# Editing a nanobody against a DUF1844 protein

The target was a DUF1844 domain-containing protein from a Myxococcales bacterium. The nanobody's site spanned several helices and nearby loops, mixing hydrophobic, polar and charged side chains.

Target sequence: MTDQSKTKKSEGSSIDFSGFVLSLAQSAAIDLGDAPHKDTGKVERDLPQAKQTIDILHLLRAKTQGNLDGDETRLLDGLLYQLQISFVEAQQLKK

Starting nanobody: QVQLVESGGGSVQAGGSLRLSCAASGNTSRIYTMGWFRQGPGKEREGVASILLGFDYTYYTDSVKGRFTISQDNAKNTIYLQMNSLKPEDTAMYFCAGSRFFNYPLISESDAAYWGRGTQVTVSS

The predicted pose of the binder on its target:
Amino acid sequence: MTDQSKTKKSEGSSIDFSGFVLSLAQSAAIDLGDAPHKDTGKVERDLPQAKQTIDILHLLRAKTQGNLDGDETRLLDGLLYQLQISFVEAQQLKK
Amino acid sequence: QVQLVESGGGSVQAGGSLRLSCAASGNTSRIYTMGWFRQGPGKEREGVASILLGFDYTYYTDSVKGRFTISQDNAKNTIYLQMNSLKPEDTAMYFCAGSRFFNYPLISESDAAYWGRGTQVTVSS
């Protein structure tokens, strides 16, 4: 029996909640200009889209209240925190 | 503008332990994931372990699970790889890598924006 004490020792199915929120966070980071688009290699900001993706992550946080394990909770909360900081920095670059 | 410097490699007999370090310097504010790759003799470079910086969120390739532990010291901009119960097949050049992506499970080679020069690990029978 595999011990799933939230240490991320093995992958679950082809997608799990952590992988899902990380893919969303990556999309937001690309739209914030923190990373290049993988298909073009170019850094292109789209702040409205980044905001929408961050809002989706907030919605997920709200809808999953009480249903996440400790690792999942720390991940989602940490990603939201980092992405908000990056969003503020990206807004300042417009100036 | 980012430099990754590995240390801690060396020679050890099978069953032994080594601890690798990778210190990051320069403009590291957009490195979201760091990890270790290795390249054994005649083999392609493969991902070994990854960690999301600022989190205790880690992933390991199957061949090292239970034996290797990746960790971080954010105050020092450094990650570590504790390698226990070493086997001859762990012999490889070990590379530190940094990614501007939130990588999970492992950093893919194409996502690694920054690389160290590598540190040799040799495990003898």
């Amino acid at each position: 029996m595999t011990d799933q004490s939230k240490t991320k020792k093995s992958e679950g199915s082809s997608i799990d909640f952590s992988g899902f929120v990380l893919s969303l966070a990556q999309s937001a980071a690309i739209d914030l200009g923190d990373a290049p688009h993988k298909d073009t290699g170019k850094v292109e900001r789209d702040l409205p889209q980044a905001k929408q993706t961050i809002d989706i992550l907030h919605l997920l946080r709200a809808k999953t209240q009480g249903n996440l394990d400790g690792d999942e909770t720390r991940l989602l909360d940490g990603l939201l925190y980092q992405l908000q900081i990056s969003f503020v920095e990206a807004q300042q670059l417009k100036k | 503008q980012v430099q990754l410097v590995e240390s801690g490699g060396g020679s050890v007999q099978a069953g032994g332990s080594l601890r690798l370090s990778c210190a990051a310097s320069g403009n590291t504010s957009r490195i979201y994931t760091m990890g270790w790759f290795r390249q054994g003799p005649g083999k392609e470079r493969e991902g070994v372990a990854s960690i999301l910086l600022g989190f205790d969120y880690t992933y390991y390739t199957d061949s090292v699970k239970g034996r290797f532990t990746i960790s971080q010291d954010n105050a020092k901009n450094t990650i570590y790889l504790q390698m226990n119960s070493l086997k001859p097949e762990d012999t490889a050049m070990y590379f530190c890598a940094g990614s501007r992506f939130f990588n999970y499970p492992l950093i893919s080679e194409s996502d690694a924006a920054y690389w160290g020069r590598g540190t040799q690990v040799t495990v003898s029978s």

All structures were computed, and effects on binding were predicted from them rather than measured. Numbering runs sequentially along each chain, without an antibody scheme. Edits were always in the nanobody, and the residues they touched belong to the target. Each design was compared with the best so far, the parent sequence, which changed only after a predicted gain.

## 1. F101Y/D111W

In CDR3, F101 lay against target Q26, I30, A35, P36 and K38, while D111 formed a salt bridge with K38. Predicted binding was weaker. The nanobody shifted, W111 took over F101's partners, and Y101 moved to D34 and A35. The bulky tryptophan probably displaced the other ring, besides costing the salt bridge.

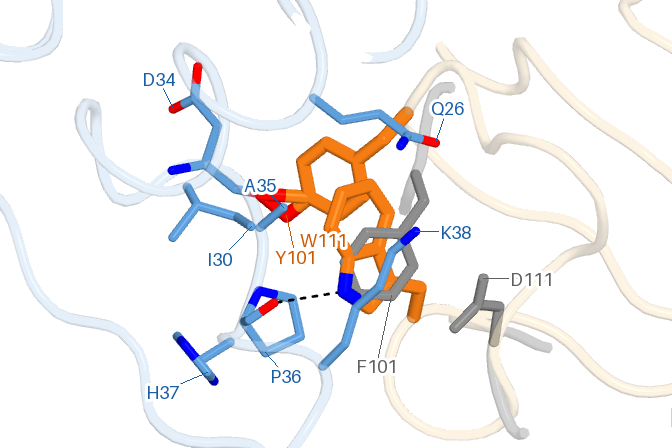
F101Y/D111W, with old side chains gray, new ones orange and target residues, including Q26, A35 and K38, blue. The close-ups each come from a single predicted structure, whose polar contacts are dashed; the text goes by what most predictions agree on, which may be fewer bonds.

## 2. F102Y/D111N

CDR3's F102 touched target A25 and L79, and D111 paired with K38. Editing both gave a predicted loss. In a shifted pose, Y102 met L75, G78 and L79, while neutral N111 made only faint contact. The lost salt bridge may have helped position the loop.

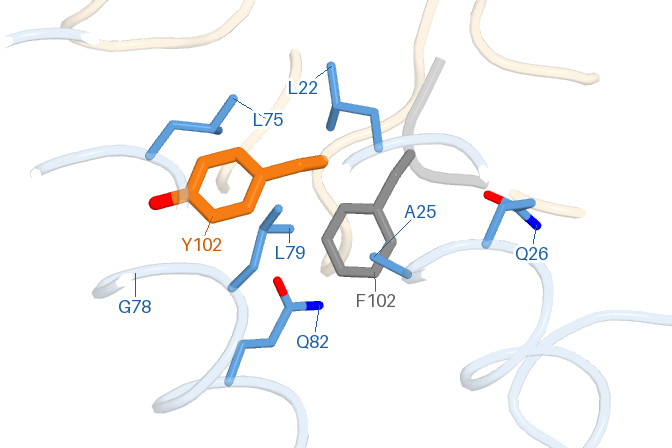
F102Y near target A25, L75, G78 and L79.

## 3. Y32R/F101Y

Y32 in CDR1 hydrogen-bonded to target D34, and F101 occupied the patch around I30. The result was a large predicted gain, and both edits were kept. R32 formed a salt bridge with D34 and hydrogen bonds with Q82 and S86. Y101 stayed in the patch and hydrogen-bonded to P36's backbone. Either the complementary charge or the added hydroxyl could have helped, or both.

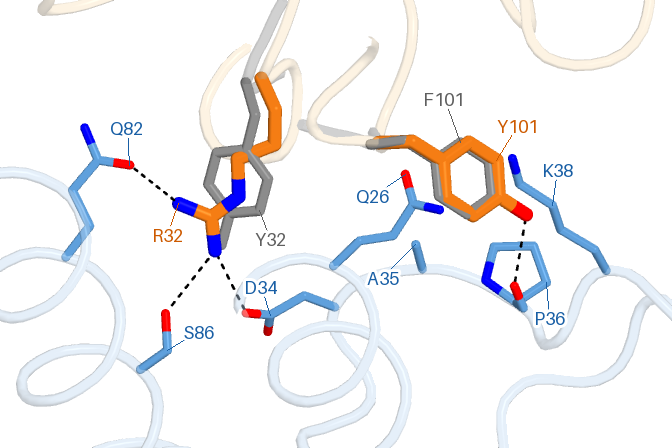
Y32R/F101Y with target D34, P36, Q82 and S86.

## 4. R100Y/Y101K

CDR3's R100 touched target A35 and hydrogen-bonded to the backbone of D34, as Y101 did to that of P36. Predicted binding was much weaker. Y100 rested on A35 and P36, K101 retained only Q26, and D111's salt bridge disappeared. Lysine likely covered the patch poorly and may have repelled target K38.

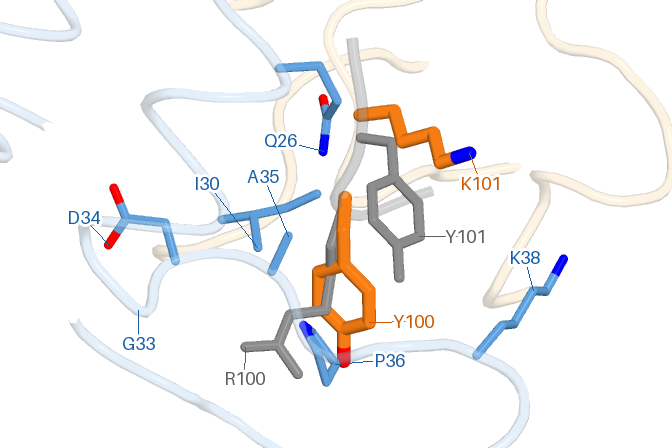
R100Y/Y101K beside target Q26, D34, P36 and K38.

## 5. L53F/R100K

L53 in CDR2 grazed target Q82, while R100 held D34's backbone. Predicted binding was essentially unchanged, so the parent sequence stayed. F53's backbone hydrogen-bonded to Q82, and K100 only skimmed the target loop. Either these contacts mattered little or the changes offset each other.

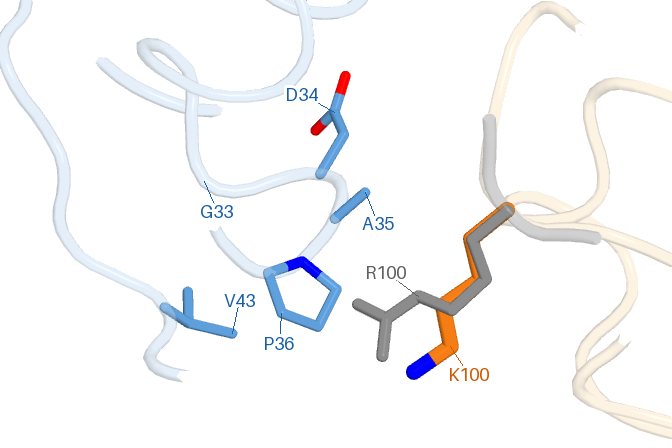
R100K near target D34, A35 and P36.

## 6. F55L/Y101L

CDR2's F55 covered target L75, G78, L79 and Q82, and Y101 filled the I30 patch. The leucines brought a predicted loss. L55 gave up L75 and Q82, while L101 lost K38 and the P36 hydrogen bond. Hydrophobicity alone apparently could not replace the rings' reach.

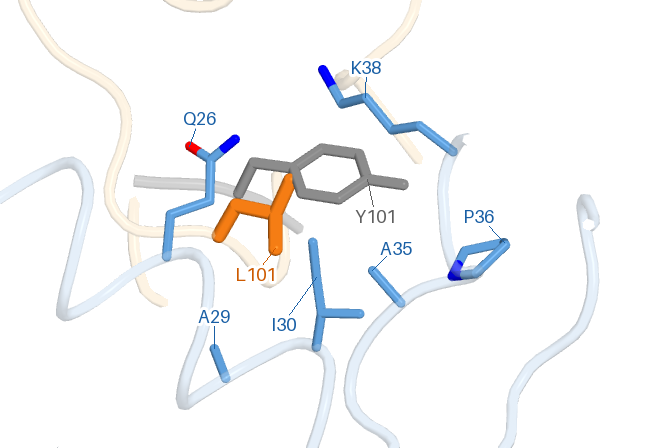
Y101L with target Q26, I30 and A35.

## 7. Y104I/D111S

CDR3's Y104 hydrogen-bonded to target D16 and lay over G19 and L22, while D111 paired with K38. Predicted binding weakened. The pose moved, I104 kept only L22, and S111 had no lasting contact. Losing either polar link could explain the result.

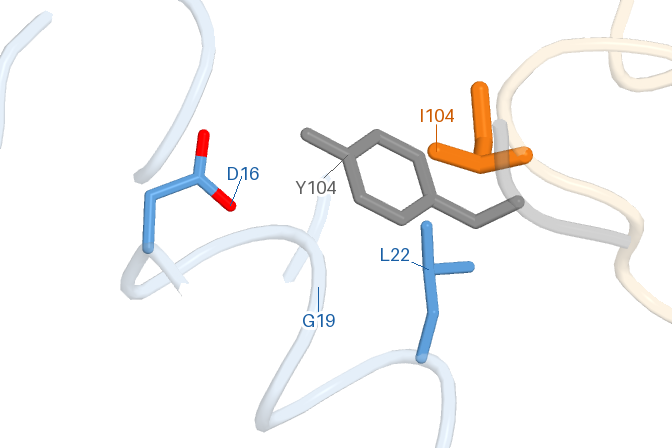
Y104I beside target D16, G19 and L22.

## 8. R32Y/Y104L

R32 engaged target D34, Q82 and S86, and Y104 reached D16, G19 and L22. This design was a predicted loss. The nanobody shifted, and Y32 hydrogen-bonded to D34 and S86 but offered no charge. L104, like isoleucine, touched only L22, suggesting that aliphatic side chains fit this spot less well.

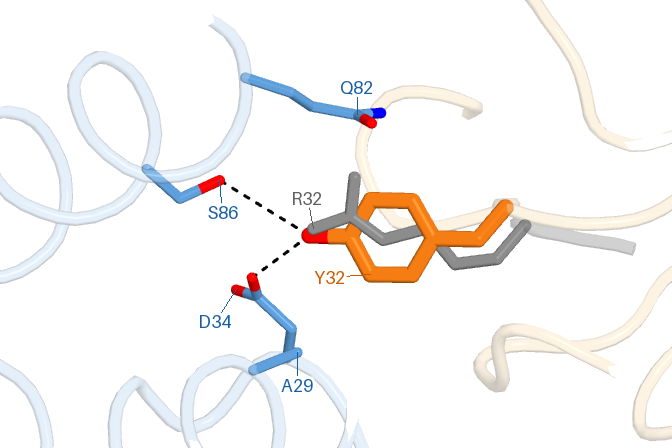
R32Y near target D34, Q82 and S86.

## 9. R30K/F102Y

CDR1's R30 touched target D34 and G33's backbone but sat near R45, another positive charge. F102 contacted L22, A25 and L79. Predicted binding was stronger, and both edits entered the parent sequence.

K30 formed salt bridges with D34 and E89. Y102 kept the hydrophobic contacts and hydrogen-bonded to Q82, which R32 released, adding a backbone hydrogen bond with Q26. Better charge pairing and the new bonds may both have contributed. F102Y had sat differently in design 2, so its context probably mattered.

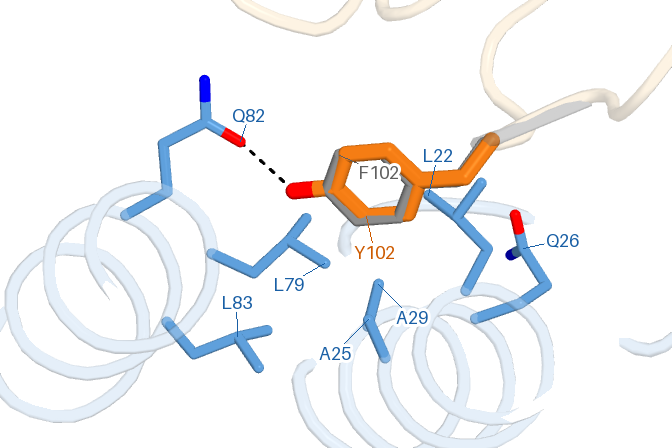
F102Y with target L22, Q26, L79 and Q82.

## 10. K30Y/L53V

K30 paired with target D34 and E89, while L53 brushed Q82. Predicted binding held about level, and neither edit was kept. Y30 still leaned on D34, and V53's backbone hydrogen-bonded to Q82. K30's salt bridges seemed dispensable, unless new contacts compensated.

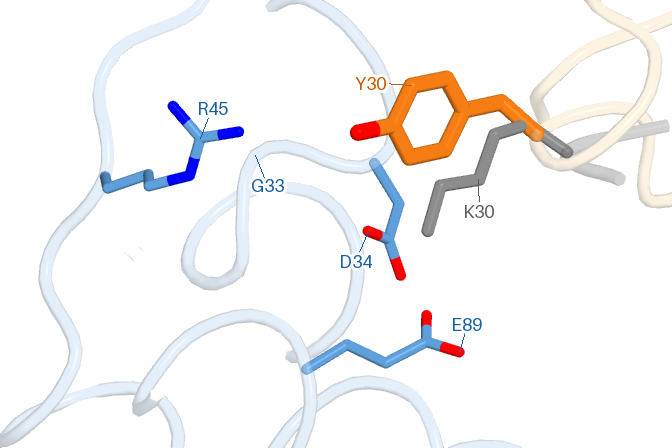
K30Y near target D34, R45 and E89.

## 11. L53K/Y104F

L53 scarcely reached target Q82, whereas Y104 hydrogen-bonded to D16. A predicted loss followed. K53 remained peripheral, and F104 kept G19 and L22 without the D16 bond. The nanobody's Y57 also lost its hydrogen bond to S18. The missing hydroxyl was a plausible cause, though lysine may have contributed.

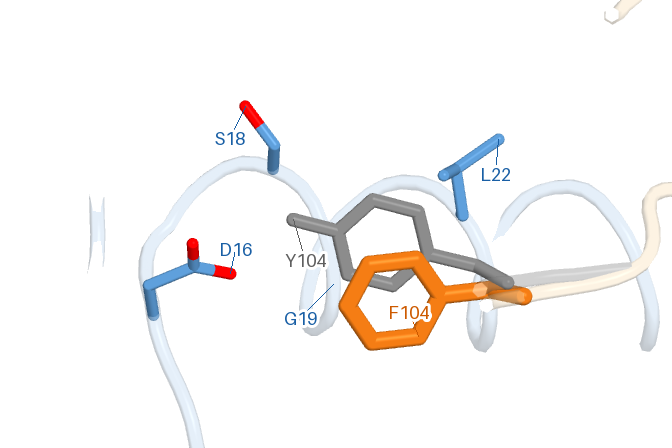
Y104F beside target D16, G19 and L22.

## 12. Y57S/Y101G

CDR2's Y57 hydrogen-bonded to target S18 and touched D71 and L75, while Y101 covered the I30 patch. Predicted binding fell. S57 only grazed L75, and G101 hardly reached Q26 and A35. Removing the rings probably left both surfaces poorly covered.

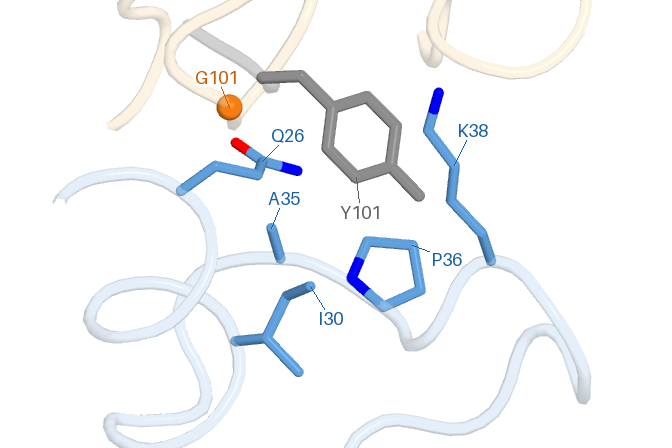
Y101G with target Q26, I30 and A35.

## 13. L53A/Y101D

L53 lay at the edge of target Q82, and Y101 contacted Q26, I30, A35, P36 and K38. The pair produced a predicted loss. A53 stayed marginal, while D101 gained a hydrogen bond to Q26 and a salt bridge with K38. Those apparently could not make up for the ring's nonpolar contacts.

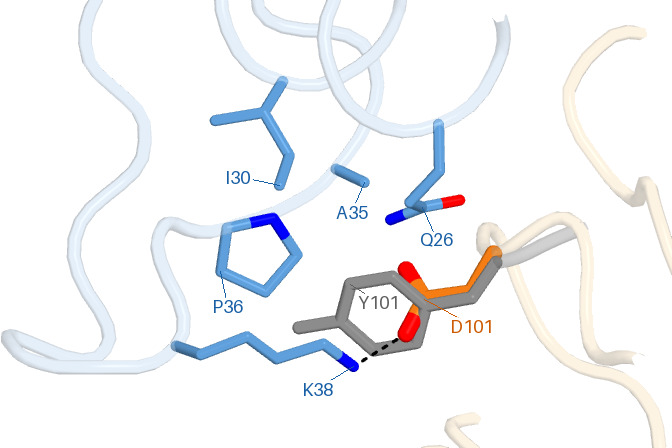
Y101D near target Q26, I30 and K38.

## 14. R32H/F55K

R32 paired with target D34, and F55 lay along the helix bearing L75 and L79. The predicted loss was large. H32 made little contact, K55 kept only L79, and links from K30 to E89 and Y57 to S18 vanished. Shorter, mostly neutral histidine likely suited D34 poorly, while lysine put charge on a hydrophobic surface.

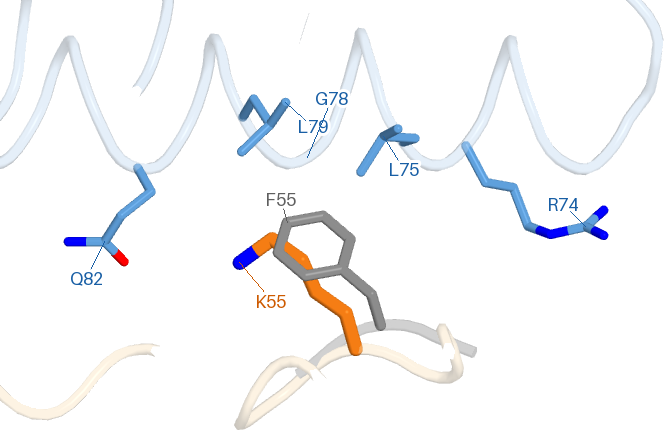
F55K beside target L75, G78 and L79.

## 15. P105G/L106G

Neither P105 nor L106, both in CDR3, touched the target consistently. Predicted binding strengthened, and both glycines were carried forward. They made no stable contact either, and the nanobody's D56 came near target D71, a like charge. The contacts did not explain the gain, though a more flexible loop might have settled more easily.

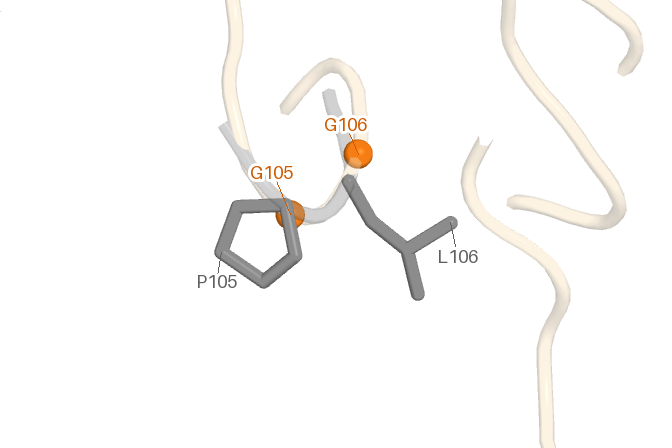
P105G/L106G, with no target residue close enough to draw.

## 16. Y57V/Y101V

Y57 spanned target S18, D71 and L75, and Y101 sat in the I30 patch. Predicted binding dropped sharply. V57 merely brushed L22 and L75, V101 retained only Q26, and neighboring Y102 lost its hold on Q26. Valine was probably too short to replace either ring.

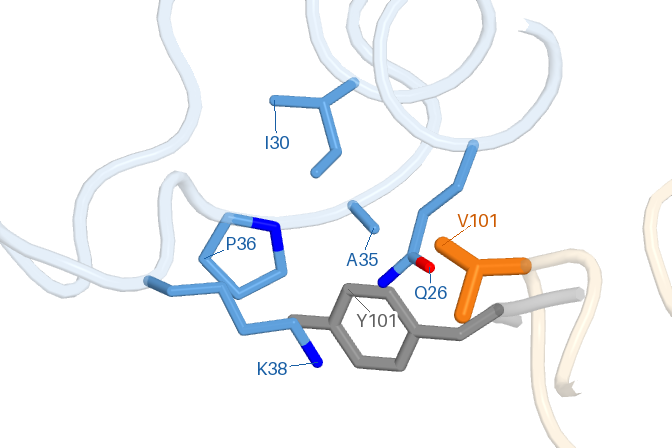
Y101V with target Q26, I30 and P36.

## 17. K30R/Y102W

K30 paired with target D34, while Y102 touched L22, A25, Q26 and L79 and hydrogen-bonded to Q82. The outcome was a predicted loss. R30 formed salt bridges with D34 and E89, and W102 additionally reached A29 and L83 but lost the Q82 hydrogen bond. That bond may have been worth more than extra bulk, though arginine's effect could not be separated.

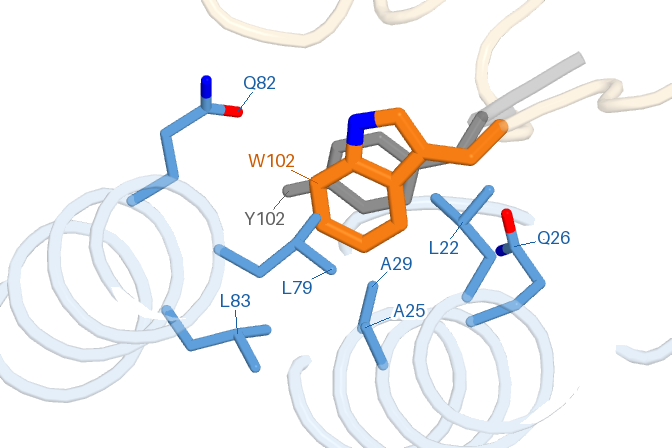
Y102W near target A29, Q82 and L83.

## What this target wants

Design 15 was the best overall, a large predicted gain over the start with a confidently modelled interface. It carried R30K/Y32R/F101Y/F102Y/P105G/L106G.

Final nanobody: QVQLVESGGGSVQAGGSLRLSCAASGNTSKIRTMGWFRQGPGKEREGVASILLGFDYTYYTDSVKGRFTISQDNAKNTIYLQMNSLKPEDTAMYFCAGSRYYNYGGISESDAAYWGRGTQVTVSS

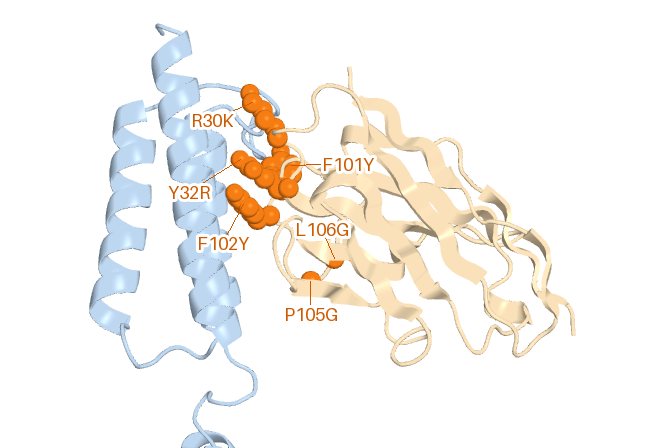
The final complex, with the target pale blue, the nanobody pale orange and side chains changed from the start as orange spheres.

Because edits came in pairs, individual preferences remain inferences. The predictions favor an aromatic interface: F55 against target L75 and L79, with tyrosines at nanobody positions 57, 101, 102 and 104 covering surface while hydrogen-bonding to target S18, P36's backbone, Q82 and D16, respectively. They also favor complementary charges, with R32 facing target D34 and D111 facing K38, and glycines at 105 and 106. Nanobody positions 30, 53 and 100 appeared more tolerant.

The predictions argue against swapping the rings for small, aliphatic or charged side chains, or removing the charge at 32 or 111. Extra bulk was no shortcut either: designs with tryptophan at 102 or 111 made new contacts yet had weaker predicted binding.